# Supplementary Note: Mutational Analysis of an Antibody Fv Modelled Against the U6 snRNA-Associated Sm-Like Protein LSm5

The binder covered a mixed surface of LSm5, a subunit of the Lsm ring that binds U6 snRNA. Its heavy chain (HC) lay over one face of the target's N-terminal helix and the glycine-rich C-terminal tail, which ends in a cluster of acidic residues. Its light chain (LC) lay over the extended segment before that helix and the neighbouring β-strands, where greasy side chains were exposed beside a few charged ones.

Target, LSm5: MASQILPLELVDKCVGSKIWVVMKGEKEFSGTLVGFDDYVNMVLEDVTEYDGSGEQVKLKKILLNGNNICMLIPGGFGEEGS

Starting binder, an antibody Fv (VH and VL): VH: EVQLQQSGTVLARPGASVKMSCEASGYTSTDLNIHWVKQRPGQGLEWIGAIITHLDYTSYIQKFKGKAKLTAVTSTTSVYMELSSLTNEDSAVYYCTLLVAPGLRIYWGQGTLVTVSA VL: EIVLTQSPVTLSVTPGDSVSLSCRASRDVDFVLHWFQQTSHESPRLLIKYASRSMSGIPSRFSGSGSGTDFTLSINSVETEDFGMYFCQQAFRLPYTFGGGTKLEIK

Modelled complex:
């Protein structure tokens, strides 16, 4: 269960904030956490999908199955200065 | 480029406290995901804890609960770690690390050497 | 807390040798295992993320493999700059933990 990866208290604090999700199968997503359920199925909006090739795909909204979540990173979305 | 600058070497007596700093530069946000790591001379790395500043969230490994305290100054790129009730076992180099999303990049500070001696 | 056990503790090799470093987790960490290198008297750096994904700028002689509880860092044809300490870290569950390290040294 993805809830064992992070305390549910922390996931709840992320609602309305950007979160970075690593899924089984090497896909990664960043987006704003809209909500989640007791199984940590998540709805993200304003999503960027990253695959292993470096390509990025923009999506409006996605539903992520909590059983497929391997890592959640709440924060760290600053950009490097140029 | 992103850089983490840590405060200088600390010499302390047993029982004292020390507060060290970690400042990020070259990073365009005050949304910091900072993890702290201990390395005793000639030994491995120990994860201490993390602070996620925009969520006002801290997490510690059990060994460091009550020993270490992570704080930040709102709207800055600085975080701090305070170590209390110092003993010889606390003598180590302490690193801060910044986790940057997306794509996971990890930046390391240069370390702060703490020496505790009677 | 998830314990990571690295072996061997020390590897003595001649430049040009190929080596494998082991990291074993006490519980399943899926693929969320990172490898760090610490050479000279410097801060560690991230070599391999997610068990097998090399960071930008890392020589191709470094590769990672494994999932679940057994992970391997391979160095194909060791170069003199590679000597130093190697640590694995699981980032699957808080609190995160490091392995005890493997020292790669010249002999």
């Amino acid at each position: 269960m993805a809830s064992q990866i992070l305390p549910l208290e922390l996931v709840d604090k992320c609602v309305g904030s950007k979160i970075w999700v690593v899924m089984k199968g090497e896909k990664e997503f960043s987006g704003t956490l809209v909500g989640f359920d007791d199984y940590v199925n998540m709805v993200l909006e304003d999503v960027t999908e990253y695959d292993g090739s470096g390509e990025q795909v923009k999506l409006k909204k996605i539903l992520l199955n909590g059983n497929n979540i391997c890592m959640l990173i709440p924060g760290g979305f600053g950009e490097e200065g140029s | 480029e992103v850089q983490l600058q840590q405060s200088g070497t600390v010499l302390a007596r047993p029982g004292a406290s020390v507060k060290m700093s970690c400042e990020a530069s070259g990073y365009t946000s005050t949304d910091l995901n900072i993890h702290w790591v201990k390395q005793r001379p000639g030994q491995g790395l120990e994860w201490i804890g993390a602070i996620i500043t925009h969520l006002d969230y801290t997490s510690y490994i059990q060994k460091f609960k009550g020993k270490a305290k992570l704080t930040a100054v709102t709207s800055t790129t600085s975080v701090y770690m305070e170590l209390s009730s110092l003993t010889n076992e606390d003598s180590a180099v302490y690193y801060c690390t910044l986790l940057v999303a997306p794509g996971l990049r990890i930046y390391w500070g240069q370390g702060t050497l703490v020496t505790v001696s009677a | 807390e998830i314990v990571l056990t690295q072996s061997p503790v020390t590897l003595s090799v001649t430049p040009g040798d190929s080596v494998s470093l082991s990291c074993r987790a006490s519980r399943d960490v899926d693929f969320v295992l990172h490898w760090f290198q610490q050479t000279s008297h410097e801060s560690p750096r991230l070599l391999i993320k997610y068990a097998s994904r090399s960071m930008s700028g890392i020589p191709s002689r470094f590769s990672g493999s494994g999932s679940g509880t057994d992970f391997t860092l391979s160095i194909n044809s060791v170069e003199t700059e590679d000597f130093g300490m190697y640590f694995c870290q699981q980032a699957f569950r808080l609190p995160y933990t490091f392995g005890g390290g493997t020292k790669l040294e010249i002999k």

Binder residues are numbered sequentially along each chain. Structures and outcomes alike were computed: the rankings reflect how good each interface was predicted to be, and no experiment supports them. Each mutant was compared with the incumbent, the best design up to that point.

## 1. HC Thr28Ser, LC Asp30Ser and LC Arg93Gln

For the mutant carrying HC Thr28Ser, LC Asp30Ser and LC Arg93Gln, the predicted strength of binding persisted, and the incumbent was retained. In CDR-H1, Ser28 kept Thr28's backbone and side-chain hydrogen bonds to the backbone of target Glu79. In CDR-L1, Asp30 had packed against target Cys70, and Ser30 hardly reached it. In CDR-L3, Gln93 still packed against target Gln4 and added a side-chain hydrogen bond to its backbone. The small losses and gains may have offset each other.

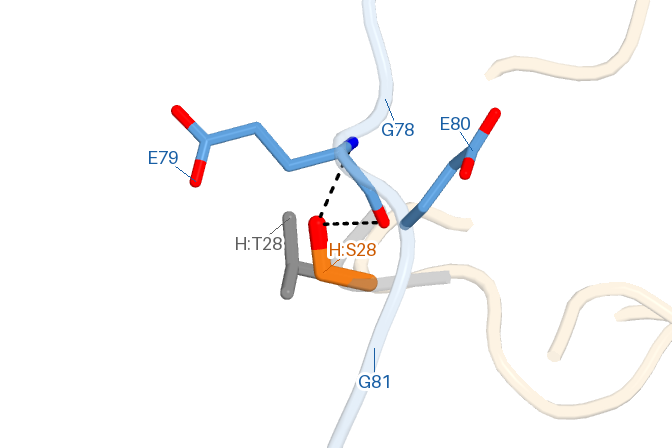
Close-up of HC Thr28Ser near target Gly78, Glu79, Glu80 and Gly81, with the old side chain in gray, the new one in orange and target residues in blue. Only one of the repeated predictions is pictured each time, with dashes for its possible hydrogen bonds; some don't hold up in repeat predictions, and the text doesn't count them.

## 2. HC Asp31Thr, HC Leu55Tyr and LC Phe31Trp

Together, HC Asp31Thr, HC Leu55Tyr and LC Phe31Trp were predicted to be binding-neutral, so the incumbent stayed. In CDR-H1, Asp31 had bonded through its side chain to the backbone of target Gly76 and Phe77; Thr31 kept only packing on Gly75. In CDR-H2, Tyr55 spread from Cys14 to Leu10, Lys13 and Pro74. In CDR-L1, Trp31 kept Cys70 but exchanged Val22 for Met23 and Lys24. The binder also shifted on the target, so the larger aromatic surfaces perhaps made up for the lost hydrogen bonds.

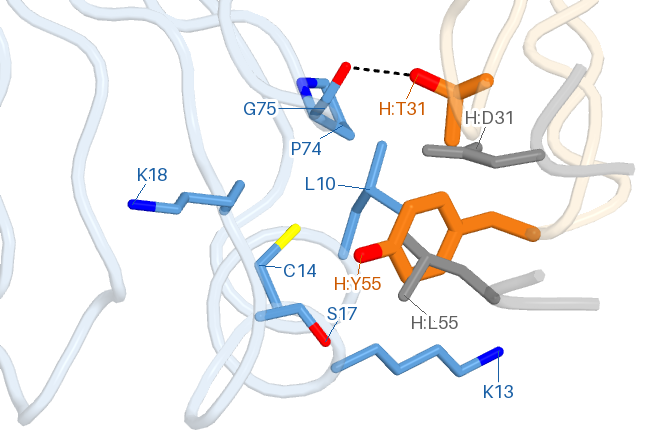
Close-up of HC Leu55Tyr and HC Asp31Thr near target Leu10, Lys13, Cys14, Ser17, Lys18, Pro74 and Gly75.

## 3. HC Tyr57Ala

HC Tyr57Ala, applied to this binder, yielded a much looser predicted binder of the target, and the incumbent was kept. Tyr57, in CDR-H2, had packed against Leu10 and Lys13 on the target's helix. With alanine there, the binder could no longer be placed on LSm5 with confidence. The likely reason is size: alanine is too small to replace the broad ring between a greasy residue and the aliphatic part of a lysine.

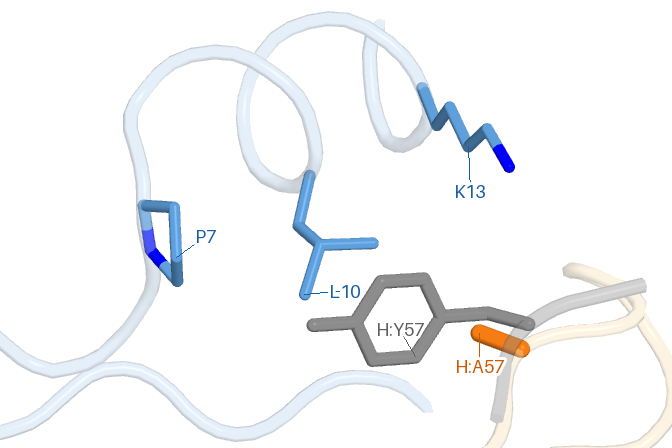
Close-up of HC Tyr57Ala near target Pro7, Leu10 and Lys13.

## 4. HC Leu55Phe, HC Ala101Tyr and LC Phe31Met

Predicted binding after HC Leu55Phe, HC Ala101Tyr and LC Phe31Met was far weaker, and the incumbent was unchanged. Beforehand, Leu55 packed on target Cys14, and LC Phe31 on Val22 and Cys70. In CDR-H3, Ala101 sat against Trp20 and Phe77 while its backbone bonded to that of Gly76. The mutant had no reliable placement, so its new contacts cannot be read. A bulky tyrosine may have been too large for the site of Ala101, but the three mutations were not separated.

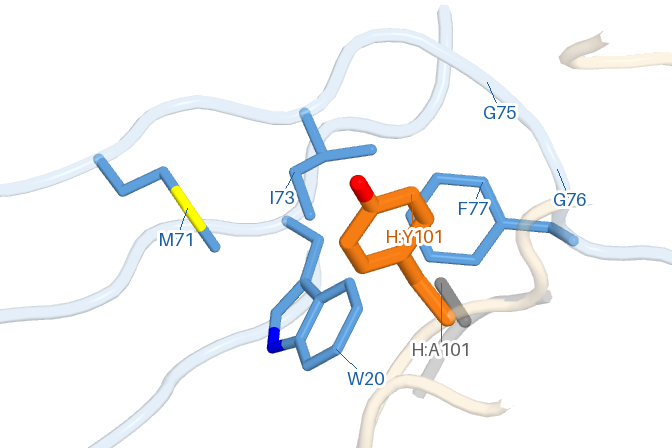
Close-up of HC Ala101Tyr, laid onto the earlier design's pose, near target Trp20, Met71, Ile73, Gly75, Gly76 and Phe77.

## 5. HC Thr28Ser, HC Ile34Met and LC Arg93Gln

For the mutant with HC Thr28Ser, HC Ile34Met and LC Arg93Gln, the predicted strength of binding grew, and it became the new incumbent. Ser28 retained its side-chain hydrogen bond to the backbone of target Glu79 but lost the backbone pairing and packing there. Gln93 again packed on Gln4 and bonded to its backbone, and the backbone of LC Leu94 now paired with that of Ile5. Residue 34, in CDR-H1, had no steady target contact before or after. The added light-chain hydrogen bonds may have helped, but credit cannot be divided among the three mutations.

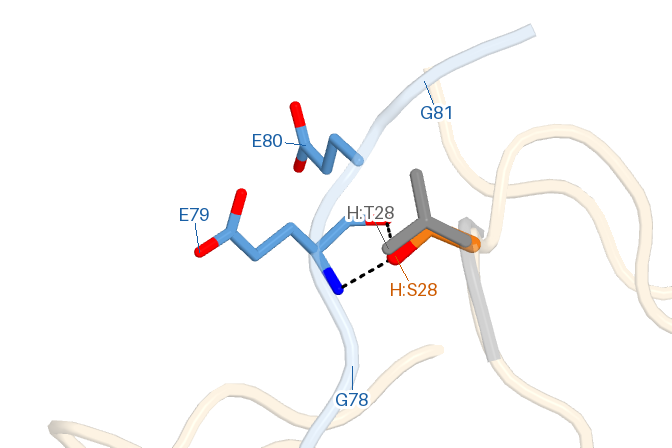
Close-up of HC Thr28Ser near target Gly78, Glu79, Glu80 and Gly81.

## 6. LC Ser54Ala

LC Ser54Ala was predicted to be binding-neutral, and the incumbent was not replaced. Residue 54, in CDR-L2, made no steady contact with LSm5 as either serine or alanine. Removing a small hydroxyl that touched nothing on the target would be expected to matter little.

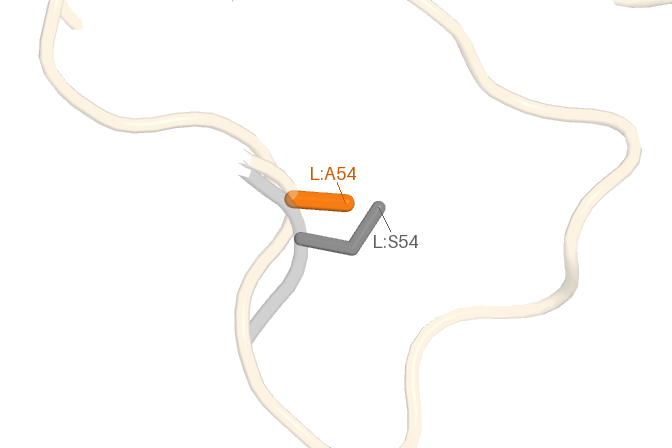
Close-up of LC Ser54Ala, with no target residue close enough to be drawn.

## 7. LC Asp30Ser

LC Asp30Ser, applied to this binder, yielded a predicted binder equivalent to the incumbent, which was carried forward. Asp30 had packed on target Cys70, whereas Ser30 made almost no contact with it. Elsewhere, HC Leu55 gained packing on Pro74. The lost contact was probably too minor to affect the prediction.

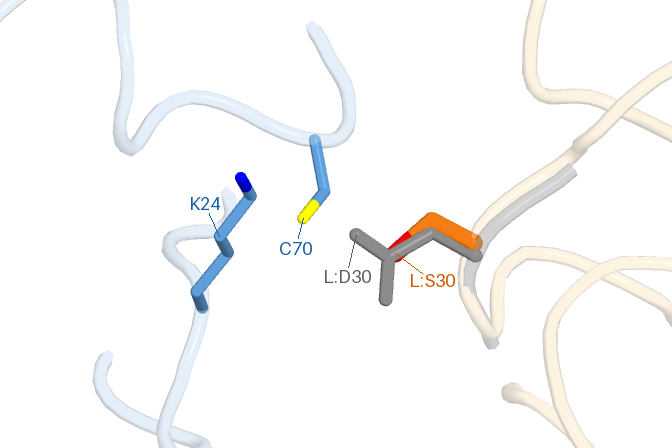
Close-up of LC Asp30Ser near target Lys24 and Cys70.

## 8. LC Ala91Leu

Predicted binding after LC Ala91Leu was stronger, and the mutant became the new incumbent. In CDR-L3, Ala91 had only grazed target Met71, and Leu91 did little more in this model. The backbone hydrogen bond between LC Leu94 and target Ile5 was even lost. The direct contacts therefore do not explain the gain, although a larger greasy side chain is chemically suited to a site beside methionine.

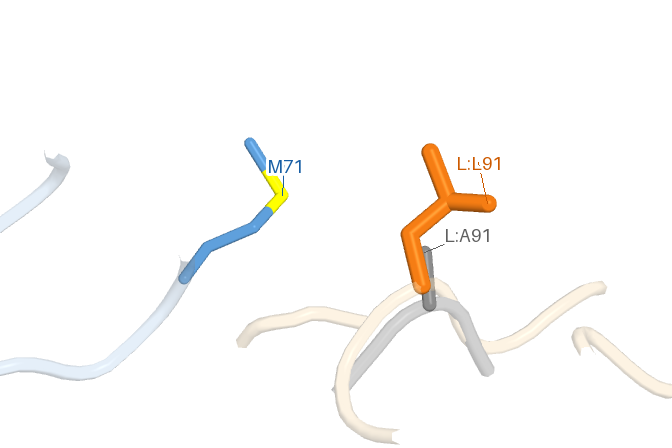
Close-up of LC Ala91Leu near target Met71.

## 9. HC Gly26Ala

For the HC Gly26Ala mutant, the predicted strength of binding persisted, and the incumbent remained in place. The backbone of residue 26, in CDR-H1, paired with that of target Gly81 both before and after. HC Asp31 lost its packing on Gly76. The mutation added only a methyl group, which would be expected to leave a backbone interaction largely intact.

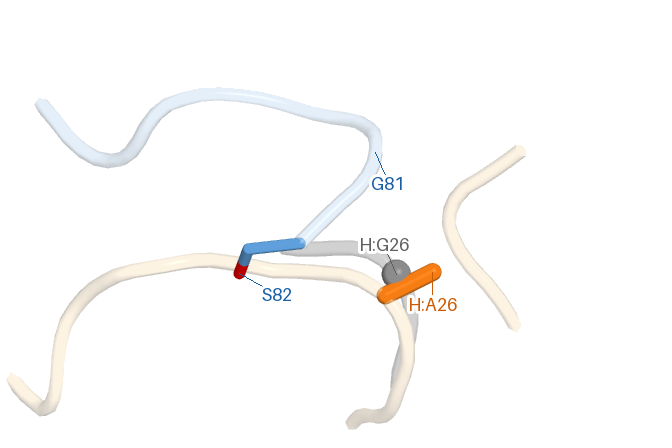
Close-up of HC Gly26Ala near target Gly81 and Ser82.

## 10. LC Asp30Tyr

LC Asp30Tyr was predicted to be binding-neutral, so the incumbent was kept. In this incumbent, Asp30 formed a salt bridge with target Lys24 and packed on Cys70. Tyr30 gave up the charge pairing but hydrogen-bonded to Lys24 and packed on Met1, Lys24 and Cys70, while LC Phe31 also gained packing on Lys24. Wider aromatic contact may have compensated for the lost charge.

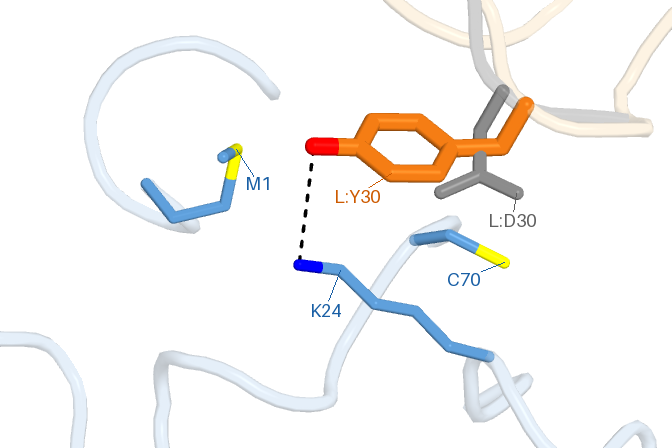
Close-up of LC Asp30Tyr near target Met1, Lys24 and Cys70.

## 11. LC Gln93Leu

LC Gln93Leu, applied to this binder, yielded a looser predicted binder of the target, and the incumbent stood. Gln93 had packed on target Gln4 and bonded through its side chain to that residue's backbone. Leu93 packed on Gln4 and Ile5 but could not make the hydrogen bond; HC Ile52 also lost packing on Leu10. Extra greasy contact apparently did not repay the loss of a polar group.

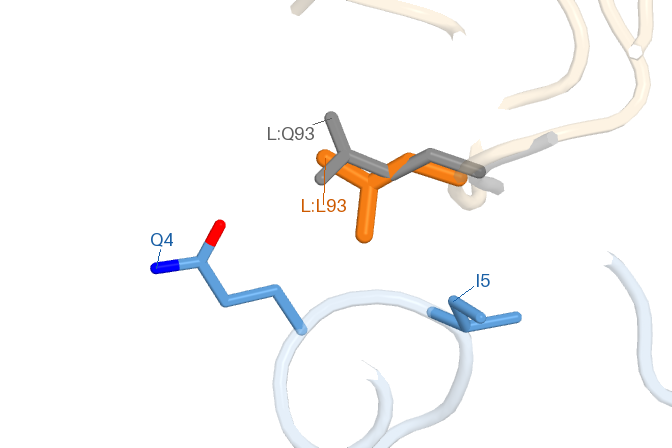
Close-up of LC Gln93Leu near target Gln4 and Ile5.

## 12. HC Ala101Asn, HC Gly103Ala and LC Arg53Thr

Predicted binding after HC Ala101Asn, HC Gly103Ala and LC Arg53Thr was far weaker, and the incumbent was retained. Ala101 had packed on target Trp20 and Phe77 and paired through its backbone with Gly76, while Gly103 lay at the edge of Trp20 and Glu28. In CDR-L2, Arg53 had formed salt bridges with Glu26 and Glu28. No dependable placement survived. Threonine cannot replace arginine's positive charge, which may have contributed, but the mutations were not isolated.

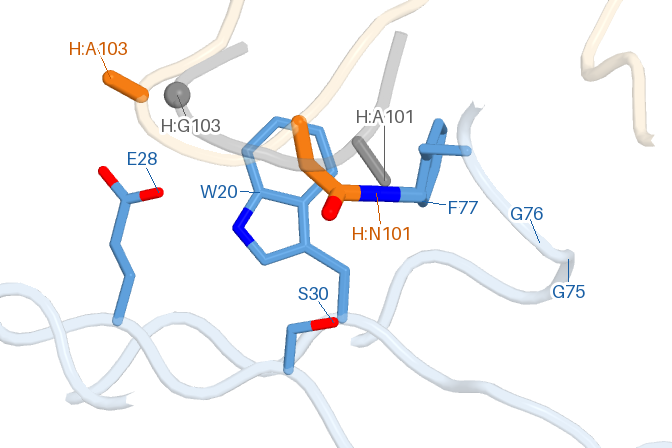
Close-up of HC Ala101Asn and HC Gly103Ala near target Trp20, Glu28, Ser30, Gly75, Gly76 and Phe77.

## 13. HC Leu55Tyr, HC Tyr107Ile and LC Leu94Gly

For the mutant with HC Leu55Tyr, HC Tyr107Ile and LC Leu94Gly, the predicted strength of binding shrank greatly, leaving the incumbent unchanged. Tyr55 packed on target Cys14, Ser17 and Pro74 and bonded to the backbone of Lys18. Against that, Ile107 in CDR-H3 lost Tyr107's hydrogen bond to Glu80, Gly94 lost Leu94's packing on Leu6, and HC Asp31 lost its contacts with Gly76 and Phe77. Losing polar and greasy anchors together plausibly outweighed the gains at residue 55, though no single mutation can be blamed.

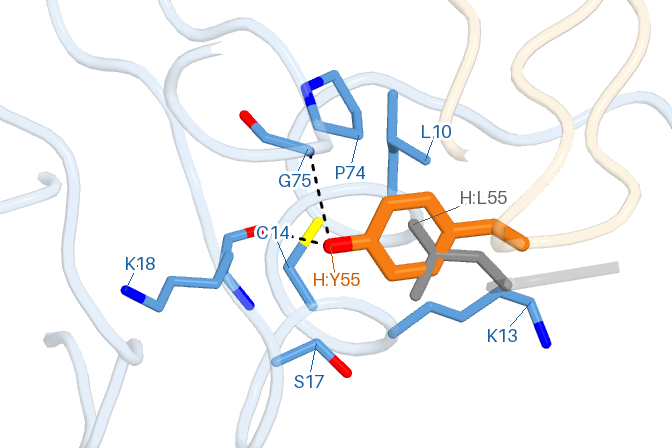
Close-up of HC Leu55Tyr near target Leu10, Lys13, Cys14, Ser17, Lys18, Pro74 and Gly75.

## 14. HC Ser28Gln

HC Ser28Gln was predicted to be binding-neutral, and the incumbent was carried on. Ser28 had held target Glu79 through backbone and side-chain hydrogen bonds; Gln28 instead paired through its backbone with Gly78. HC Gly26 lost its pairing with Gly81, while HC Val2 and Val100 gained packing on Glu79 and HC Pro102 on Glu80. This redistribution of contacts may account for the unchanged prediction.

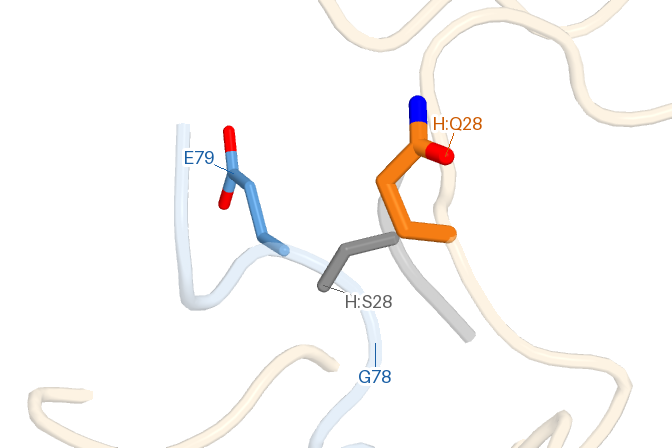
Close-up of HC Ser28Gln near target Gly78 and Glu79.

## 15. HC Pro102Arg

HC Pro102Arg, applied to this binder, yielded a tighter predicted binder of the target and became the new incumbent. Pro102, in CDR-H3, had packed on target Tyr50 and Phe77; Arg102 packed on Trp20 and Tyr50. HC Ala101 gained Ile73 and LC Leu91 now packed on Met71, although several CDR-H1 contacts with the glycine-rich tail were lost. Arginine's long, cationic side chain is well suited to aromatic neighbours, which may have favoured the change.

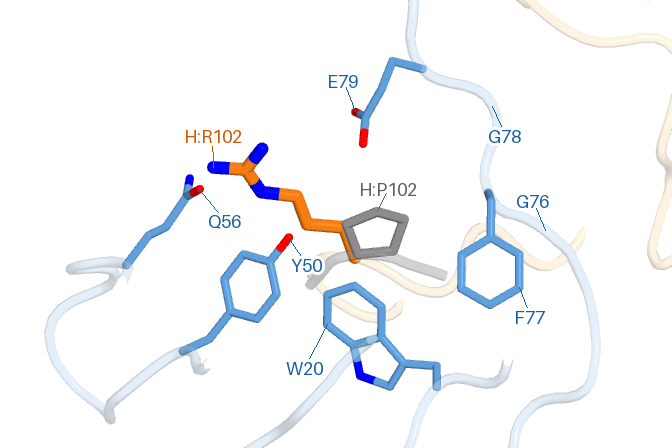
Close-up of HC Pro102Arg near target Trp20, Tyr50, Gln56, Gly76, Phe77, Gly78 and Glu79.

## 16. LC Asp30Ser, LC Leu33Val and LC Leu91Ala

Predicted binding after LC Asp30Ser, LC Leu33Val and LC Leu91Ala was the same, and the incumbent was not displaced. Ser30 lost the salt bridge to target Lys24 and nearly all contact with Cys70. Residue 33, in CDR-L1, had no steady target contact in either form, and Ala91 merely grazed Met71, where Leu91 had packed. The contacts do not show why these losses carried no predicted cost.

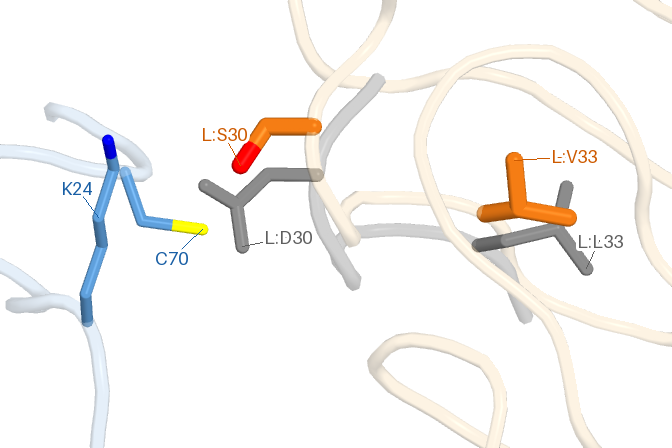
Close-up of LC Asp30Ser and LC Leu33Val near target Lys24 and Cys70.

## 17. HC Asn33Val

For the HC Asn33Val mutant, the predicted strength of binding shrank greatly, and the incumbent was kept. Asn33, in CDR-H1, had packed on target Gly75; Val33 only skimmed Ile73 and Pro74. HC Tyr27 lost its packing and side-chain hydrogen bond at Gly78, and HC Ala101 lost Ile73, despite new packing by HC His54 and Leu55 on Pro74. Valine lacks asparagine's polar group, which may matter here, but the contacts only partly explain so large a loss.

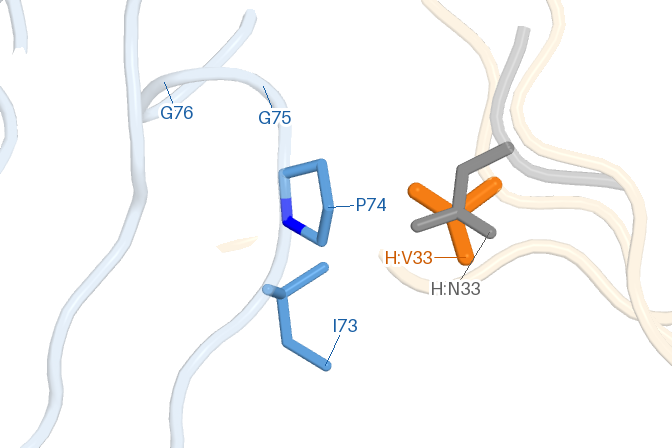
Close-up of HC Asn33Val near target Ile73, Pro74, Gly75 and Gly76.

## Final design and what this target wants from a binder

The best design was the mutant from section 15. It carried HC Thr28Ser, Ile34Met and Pro102Arg with LC Ala91Leu and Arg93Gln, and was predicted to be far better than the starting binder.

Final binder, VH and VL: VH: EVQLQQSGTVLARPGASVKMSCEASGYSSTDLNMHWVKQRPGQGLEWIGAIITHLDYTSYIQKFKGKAKLTAVTSTTSVYMELSSLTNEDSAVYYCTLLVARGLRIYWGQGTLVTVSA VL: EIVLTQSPVTLSVTPGDSVSLSCRASRDVDFVLHWFQQTSHESPRLLIKYASRSMSGIPSRFSGSGSGTDFTLSINSVETEDFGMYFCQQLFQLPYTFGGGTKLEIK

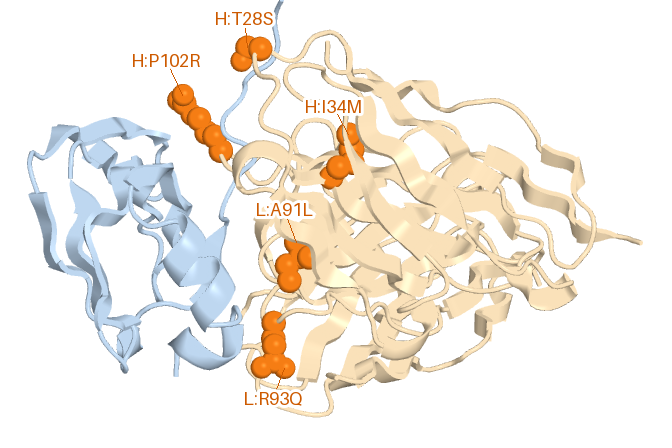
The whole final complex, with the target in pale blue, the binder in pale orange and side chains that differ from the start as orange spheres.

The predictions favored a broad aromatic residue at HC 57 against target Leu10 and Lys13; alanine there was very costly. They also favored asparagine over valine at HC 33, beside the glycine-rich tail. At HC 102, arginine was preferred to proline near Trp20 and Tyr50. HC 101 is best left as alanine for now: both mutants that replaced it did far worse, though always alongside other mutations.

On the light chain, residue 93 was best served by a side chain that can both pack on Gln4 and bond to its backbone, as glutamine did and leucine did not. Leucine at LC 91 helped when tested alone, yet a later return to alanine, combined with two other mutations, cost nothing, so that preference is uncertain. HC Tyr107, LC Arg53 and LC Leu94 are prudent to keep for their contacts with Glu80, the strand acids and Leu6, although their changes were never tested singly.

Other positions were forgiving. LC 30 accepted aspartate, serine or tyrosine, so its salt bridge to Lys24 appeared dispensable. HC 28 accepted serine or glutamine, HC 26 accepted alanine, and LC 54 tolerated loss of its hydroxyl. The predictions therefore advise against shrinking the aromatic anchor on the helix, or giving up polar groups beside the tail and Gln4 merely to gain greasy contact.